Mutating a nanobody against a DUF721 domain-containing protein

The target is a DUF721 domain-containing protein from Actinomycetota.

Target sequence: MSRRAPRPLTAALDSLTAGLAPPGLIAEVQRVWRDAVGAEVARVASPVSERDGTVTVVCESATWAQELELLGPTLAEALNARLRTARVRGLRCRVQR

Starting nanobody, numbered sequentially along the chain, as is the target: QVQLQESGGGLVQAGGSLKLSCTASGLTSSIKTMGWFRQIARKKREFVASIRWSDGSTNYLDSVKGRFIISRDDAKNTLYLQMNSLKPEDTAVYYCAALKSRLLLDSEDFYAYWGQGTQVTVSS

Structure prediction before any mutation:
């Protein structure tokens, strides 16, 4: 049995640096979050998960959660403008326990 | 519809002051928060300051705190930005913006209404 050919160093380095990129939609949303929503929102609300294009955001208070859900279409548009593919369909906000 | 018109921009030496005005007209009763943004070249507009109409609460970009004062005149539907101790870094096109939420938001993406902008140039 011959051994597999060694991979070029350049390809291995590219794979390692590509592997450091966030792998899914939630990771991409987290990367662009502050730029999209601004410093005030980023301090009090954090995206924690995504399912079927719906991003779940944990907020410090019910007031923040309610207002951010009302702005949900605007937030989704702002996120999608900064994502490689426009995959955010909406936001769901929950209050941090 | 809401229309916003800025005025008061111009050329000023570093250390100087300017006062910007923004007059709102149209269906202004729905506006809950107004603010100022600035744009250098073709970059994204940077938040400067915002004010809640109902109680006058304010939010400022950290680099302008203590130098800039946002205020409003409810009777004239006019927003102001008093800019003191101006630096060359403050050179930008300044935009007035408005939104229907009471939140003091600092992202341009939330603001629905925009003025045309007024140039502020601070010479060294």
């Amino acid at each position: 049995m011959s051994r597999r050919a060694p991979r070029p160093l350049t390809a291995a380095l590219d794979s390692l640096t590509a592997g450091l990129a966030p792998p899914g939609l939630i990771a991409e949303v987290q990367r662009v979050w502050r730029d999209a929503v601004g410093a005030e929102v980023a301090r009090v609300a954090s995206p924690v998960s995504e399912r079927d294009g719906t991003v779940t955001v944990v907020c410090e208070s019910a007031t923040w959660a309610q207002e951010l859900e009302l702005l949900g279409p605007t937030l989704a548009e702002a996120l999608n403008a900064r994502l490689r593919t426009a995959r955010v369909r909406g936001l769901r906000c929950r209050v941090q326990r | 519809q809401v229309q916003l018109q800025e005025s008061g921009g111009g050329l000023v030496q570093a250390g100087g002051s300017l006062k910007l005005s923004c007059t709102a007209s149209g269906l202004t009763s729905s506006i809950k928060t107004m603010g100022w943004f600035r744009q250098i070249a073709r970059k994204k507009r940077e938040f400067v300051a915002s004010i809640r109409w109902s109680d006058g609460s304010t939010n400022y970009l950290d680099s302008v705190k203590g130098r800039f004062i946002i205020s409003r005149d409810d009777a004239k539907n006019t927003l102001y930005l008093q800019m003191n101790s101006l630096k060359p870094e403050d050179t930008a096109v300044y935009y007035c913006a408005a939104l229907k939420s009471r939140l003091l938001l600092d992202s341009e993406d939330f603001y629905a209404y925009w003025g045309q902008g007024t140039q502020v140039t601070v010479s060294s």

All structures and binding outcomes here are predicted, and none is measured.

The first trial is S101G, in the binder's CDR3, where Ser101 hydrogen bonds to target Glu67. The mutant is likely a poorer binder than the starting design, which remains the baseline, meaning the best design so far. No reliable bound arrangement emerges. Glycine removes the hydroxyl and loosens the backbone, and either could be responsible.

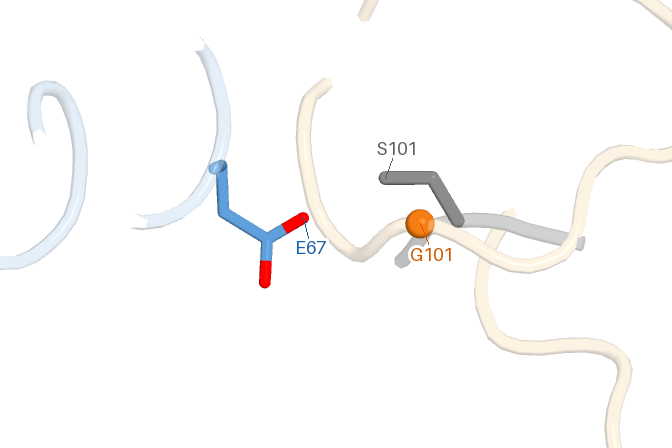
S101G beside target Glu67, with the old side chain in gray, the new residue in orange and the target in blue. Here and below, any dashes link polar atoms that lie close in one sampled model; the text follows the consensus of the predictions, so the two can differ.

Next is S107V, at a CDR3 serine that hydrogen bonds to the backbone of target Ala36. Its predicted effect on binding, judged against the baseline, is neutral, and it is not kept. Val107 rests against target Val37, and binder Ser101 gains contact with target Leu71. The added packing seems to roughly repay the lost hydrogen bond.

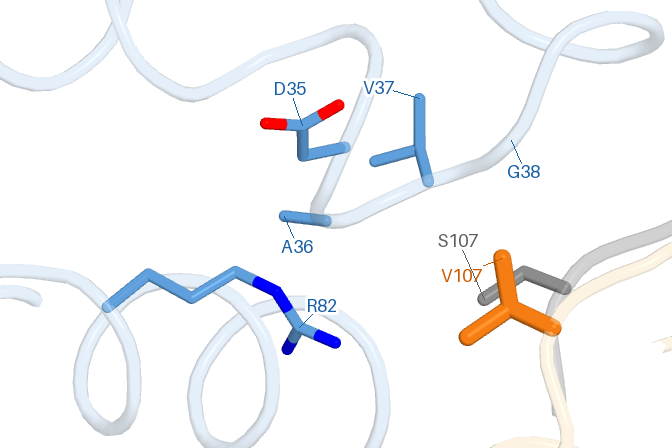
S107V with target Asp35, Ala36, Val37, Gly38 and Arg82.

D109N changes a CDR3 aspartate that lies against target Ala78 and forms a salt bridge with target Arg82. In silico, it should not alter affinity, so Asp109 stays. Asparagine keeps the Ala78 contact and loses the salt bridge, which suggests that a neutral polar group of similar size can serve here.

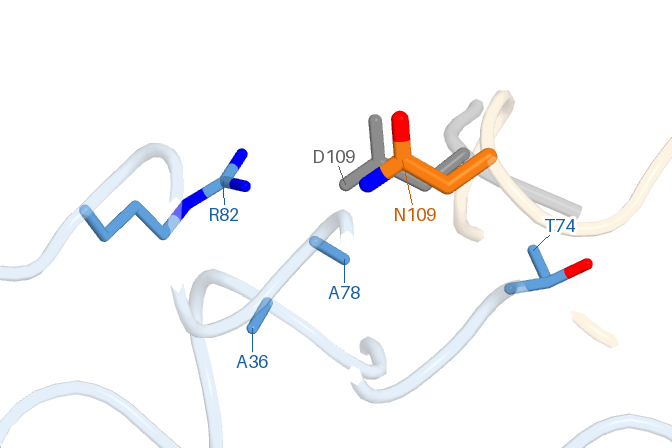
D109N with target Ala36, Thr74, Ala78 and Arg82.

L104Y replaces the CDR3 leucine that leans on target Glu40. The prediction flags a possible affinity loss, and the mutation is dropped. The variant cannot be placed on the target with confidence, so it is only a guess that the larger, stiffer ring fits badly.

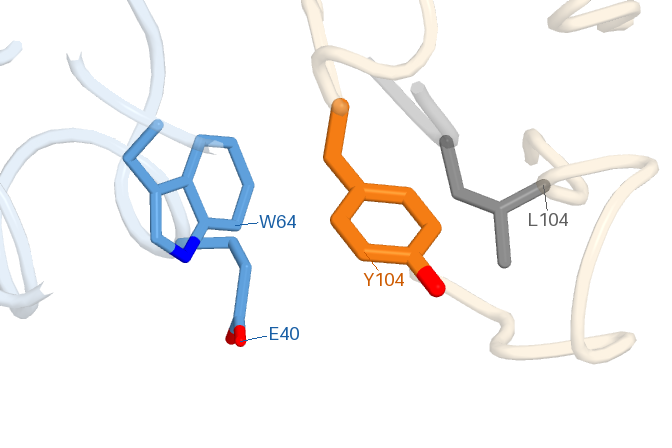
L104Y with target Glu40 and Trp64.

S101N returns to the binder serine that hydrogen bonds to target Glu67. This design is likely on par with the baseline and is set aside. Asn101 bonds to both the side chain and backbone of Glu67, and packs against it and target Leu71. The extra contacts bring no predicted gain, perhaps because stripping water from an amide has its own cost.

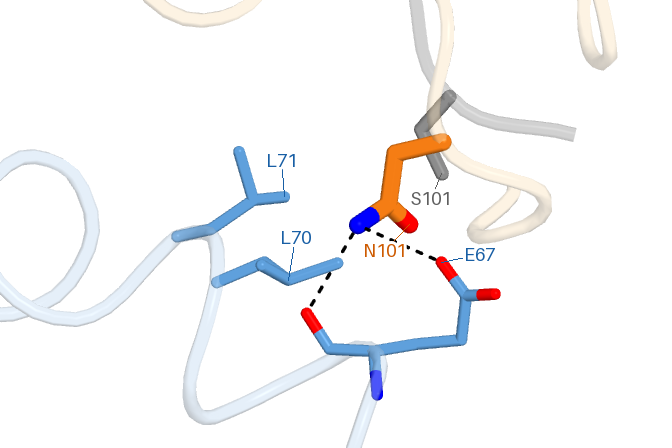
S101N with target Glu67, Leu70 and Leu71.

The next trial combines R102N, S107V and F110L in CDR3. Arg102 has no steady target contact, Ser107 bonds to the backbone of target Ala36, and Phe110 sits on target Val37, Thr74 and Leu75. The computed effect is an improvement, and all three enter the baseline.

Asn102 hydrogen bonds through its backbone to target Glu67, and Leu110 covers the same largely nonpolar patch as the phenylalanine. As before, Val107 meets target Val37 and binder Ser101 reaches target Leu71. Since S107V alone is neutral, the gain probably involves R102N, F110L or the combination, but this trial cannot separate them.

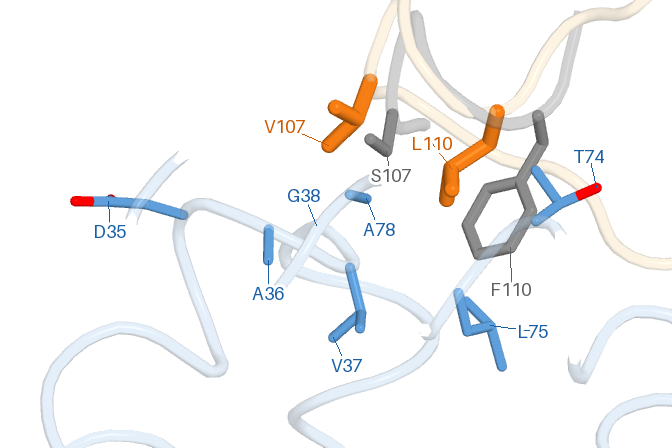
F110L and S107V with target Ala36, Val37, Thr74, Leu75 and their neighbors.

D109Q puts a longer, neutral side chain in place of the binder aspartate paired with target Arg82. In silico, affinity should be unchanged, and the baseline stands. Gln109 touches target Ala78 and hydrogen bonds to Arg82, while binder framework Lys44 no longer sits near that arginine's like charge. These changes may together offset the missing salt bridge.

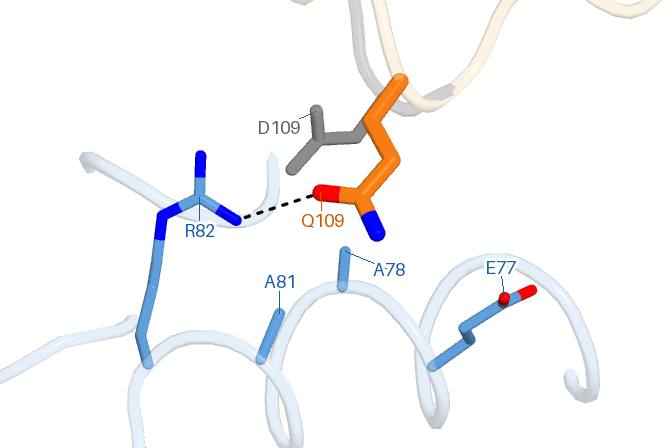
D109Q with target Glu77, Ala78, Ala81 and Arg82.

L103T, D109S and L110M are tried together. In the baseline's CDR3, Leu103 contacts target Trp64, Glu67 and Leu68, Asp109 pairs with target Arg82, and Leu110 covers target Val37, Thr74 and Leu75. The set is flagged for a possible large affinity loss and is discarded. No dependable complex is predicted. A small polar threonine could be a poor match for tryptophan and leucine, but any of the three mutations may contribute.

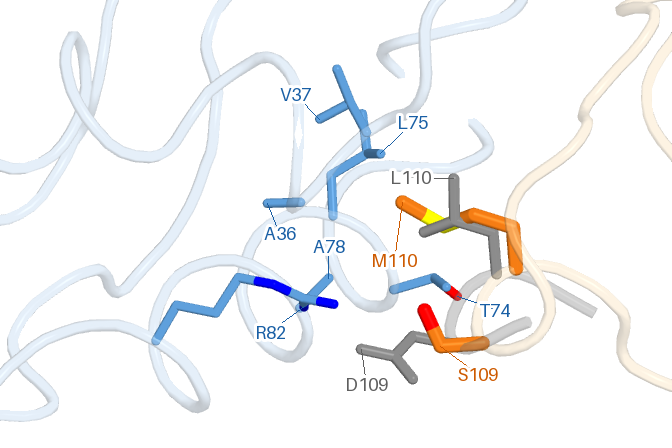
L110M and D109S with target Val37, Thr74, Leu75, Ala78 and Arg82.

L104F alters a binder leucine that now only grazes target Glu40. The result is likely a poorer binder than the baseline, so Leu104 stays. Its placement is uncertain, as with tyrosine. Because phenylalanine has no hydroxyl, the ring itself looks like the shared problem.

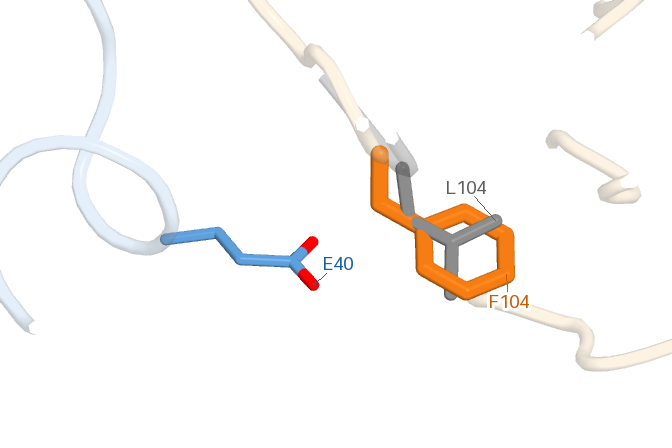
L104F beside target Glu40.

D109L swaps the binder's salt bridge partner for target Arg82 for a hydrocarbon side chain. The modelled effect on binding is a reduction, and it is not carried forward. Leu109 lies against target Glu77 and Ala78 but makes no bond to Arg82. With asparagine and glutamine both tolerated, polarity appears to matter more than charge in these charged surroundings.

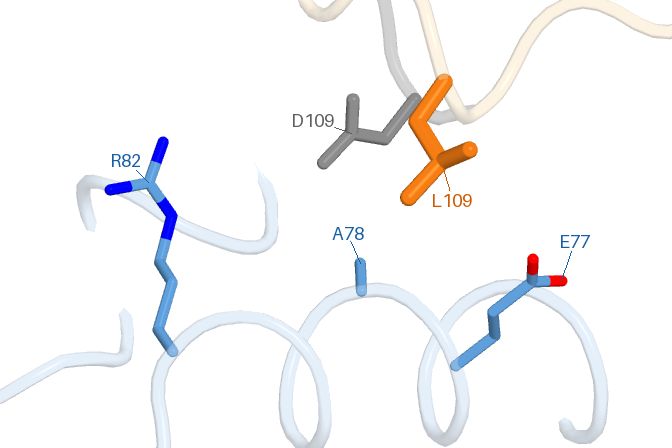
D109L with target Glu77, Ala78 and Arg82.

L103G removes the binder side chain that rests on target Trp64, Glu67 and Leu68. In silico, this should lower affinity sharply, and the baseline is unchanged. The prediction finds no convincing way to seat the variant. Glycine presumably leaves a hydrophobic surface uncovered while making the loop more flexible.

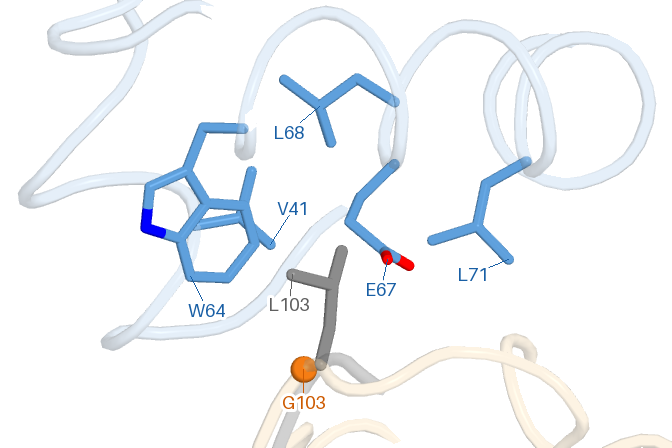
L103G with target Val41, Trp64, Glu67, Leu68 and Leu71.

L103F replaces that same leucine, next to target Trp64, Glu67 and Leu68, with an aromatic residue. It is flagged as a possible affinity gain and becomes the baseline. Phe103 keeps those contacts and extends to target Glu40, Val41 and Val44, apparently filling the space between helices more completely.

The surroundings adjust too. Binder Lys32 and Arg52 form salt bridges with target Glu67 and Glu40, respectively. Binder Asn102 settles against Glu67, while Ser101 loses its hydrogen bond there. Some of the benefit may come from this rearrangement.

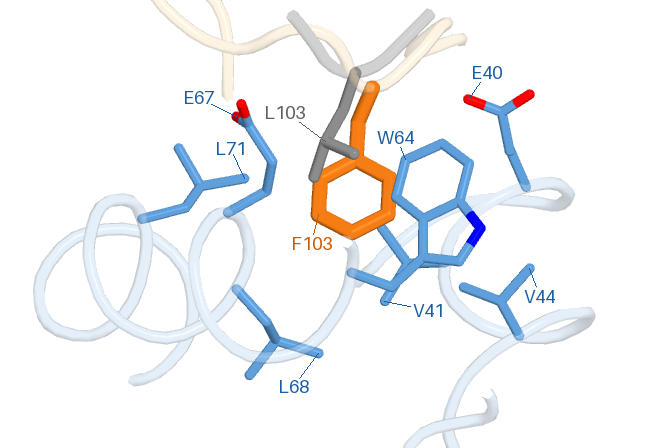
L103F with target Glu40, Val41, Val44, Trp64, Glu67, Leu68 and Leu71.

T33G is in the binder's CDR1, at a threonine with no consistent target contact. Its predicted effect on binding is a large improvement, and it is kept. Gly33 makes no steady contact either, and the only addition is binder Phe103 touching target Leu71. That hardly explains so large a change. Removing the branched side chain might give CDR3 room to settle, but this is speculation.

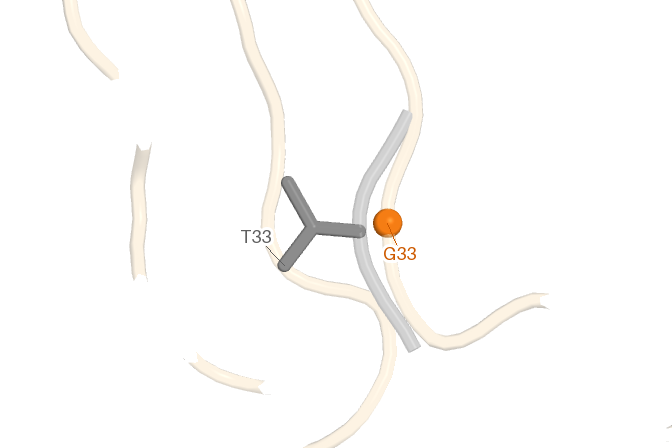
T33G, with no target residue close enough to be drawn.

F103W enlarges the binder ring that now contacts target Glu40, Val41, Val44, Trp64, Glu67, Leu68 and Leu71. In silico, affinity should fall a long way, so Phe103 stays. There is no trustworthy bound structure to inspect. A plausible reading is that phenylalanine already fills the site and the indole is too big.

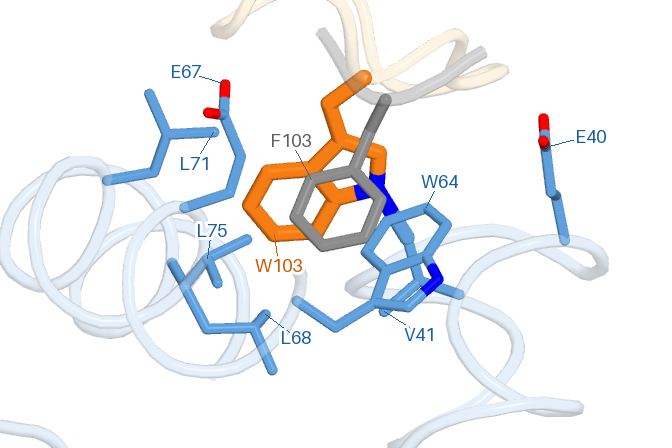
F103W with target Glu40, Val41, Trp64, Glu67, Leu68, Leu71 and Leu75.

R52K, N102R and L110E come as a group. Arg52, in CDR2, pairs with target Glu40. Binder Asn102 lies against target Glu67 and bonds to it through both backbone and side chain, and binder Leu110 covers target Val37, Thr74 and Leu75. The flag is a possible large affinity loss, and none is retained. The binding geometry is unresolved. A glutamate on a nonpolar patch is an obvious suspect, though the other mutations could disturb the bonds to the target's glutamates.

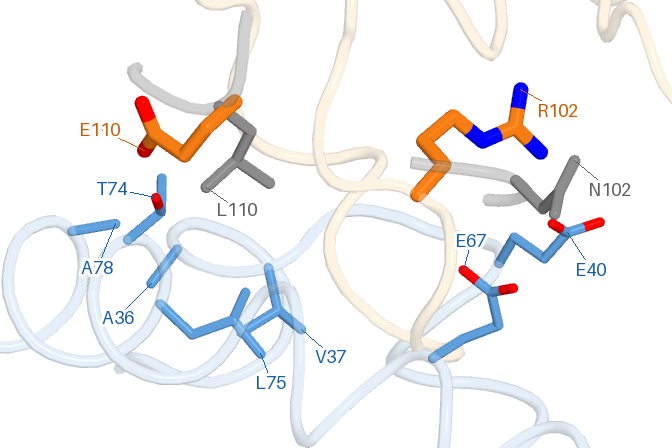
L110E and N102R laid onto the earlier design's pose, near target Val37, Glu40, Glu67, Thr74 and Leu75.

Another trial joins F103Y, L105V and D109S in CDR3. Phe103 occupies the site around target Val41, Trp64 and Leu68, Leu105 touches target Leu71, and Asp109 pairs with target Arg82. This is likely a far poorer binder than the baseline and is dropped. No clear docking arrangement emerges. Burying a tyrosine hydroxyl could be costly, as could shortening the other two side chains, and the blame cannot be assigned.

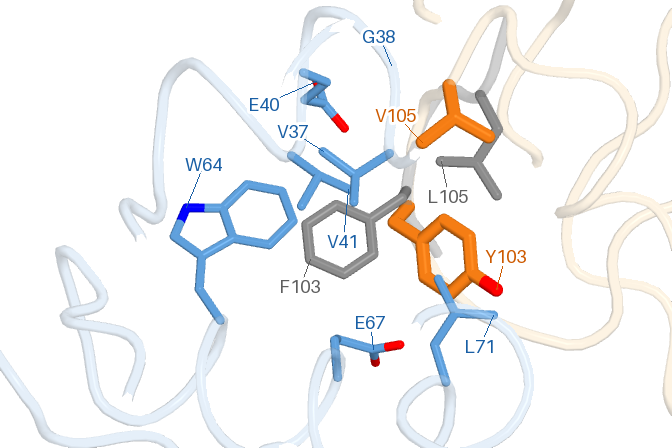
F103Y and L105V laid onto the earlier design's pose, near target Val37, Glu40, Val41, Trp64, Glu67 and Leu71.

L104H changes a binder residue whose backbone now hydrogen bonds to target Glu40. The computed effect on binding is a large reduction, so leucine is retained. The variant has no reliable position on the target. Histidine could in principle make the same backbone bond, so that contact does not explain the loss. All three rings tried here fare worse, hinting that leucine helps shape the loop.

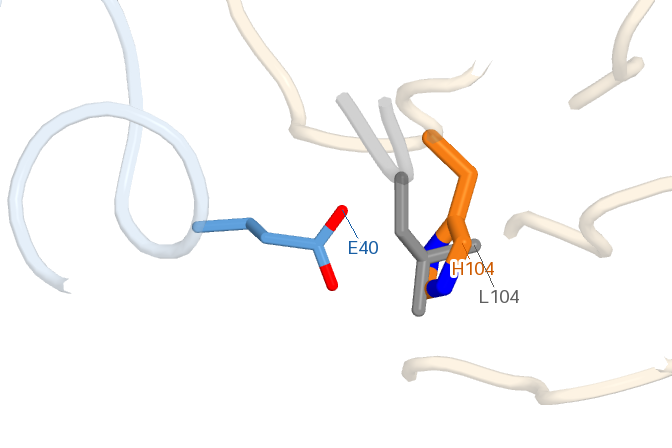
L104H laid onto the earlier design's pose, beside target Glu40.

L99T sits near the start of CDR3, where the leucine has no stable contact with the target. In silico, it should raise affinity, and it joins the baseline. Thr99 also lacks a steady target contact. Binder Asp106 gains packing against target Gly38, while binder Asn102 loses its side-chain bond to target Glu67 and Phe103 moves off target Leu71. These shifts do not clearly explain the gain, which may reflect how the base of the loop is supported.

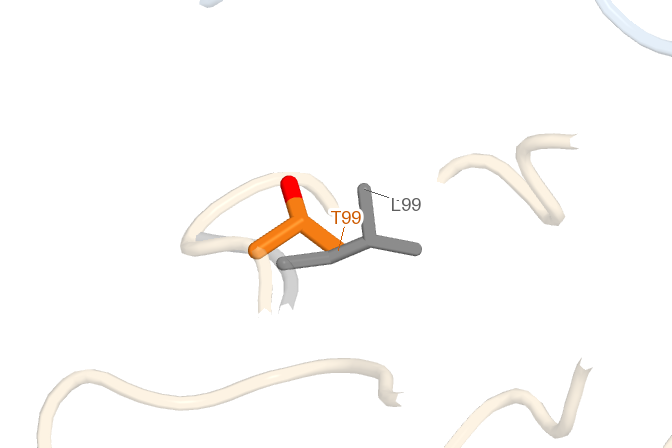
L99T, with no target residue close enough to be drawn.

That design is the best overall, carrying T33G, L99T, R102N, L103F, S107V and F110L. It is predicted to bind far better than the start, and its interface is modelled with confidence.

Final sequence: QVQLQESGGGLVQAGGSLKLSCTASGLTSSIKGMGWFRQIARKKREFVASIRWSDGSTNYLDSVKGRFIISRDDAKNTLYLQMNSLKPEDTAVYYCAATKSNFLLDVEDLYAYWGQGTQVTVSS

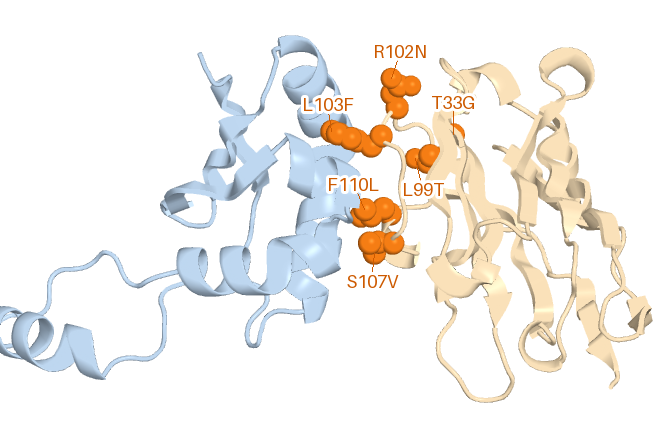
The whole final complex, with the target in pale blue, the binder in pale orange and the side chains that differ from the start as orange spheres.

Against this target, the predictions favor a CDR3 with hydrophobic anchors at 103 and 110. Binder Phe103 fits among target Glu40, Val41, Val44, Trp64, Glu67 and Leu68, and size seems critical: leucine does less well, and glycine and tryptophan do far worse. Binder position 110 covers target Val37, Thr74 and Leu75 with either leucine or phenylalanine. Threonine or tyrosine at 103 and methionine or glutamate at 110 are suspect, but appear only in combined mutations.

Around these anchors, the favored design supplies polar partners. Binder Arg52 and the Leu104 backbone engage target Glu40, the Asn102 backbone bonds to target Glu67, Asp106 bonds to the backbone of target Ala39, and Asp109 pairs with target Arg82. The predictions accept serine or asparagine at binder position 101, and aspartate or either amide at 109. Away from direct contact, they prefer the smaller Gly33 and Thr99. They argue against glycine at 101, leucine at 109 and aromatic rings in place of Leu104.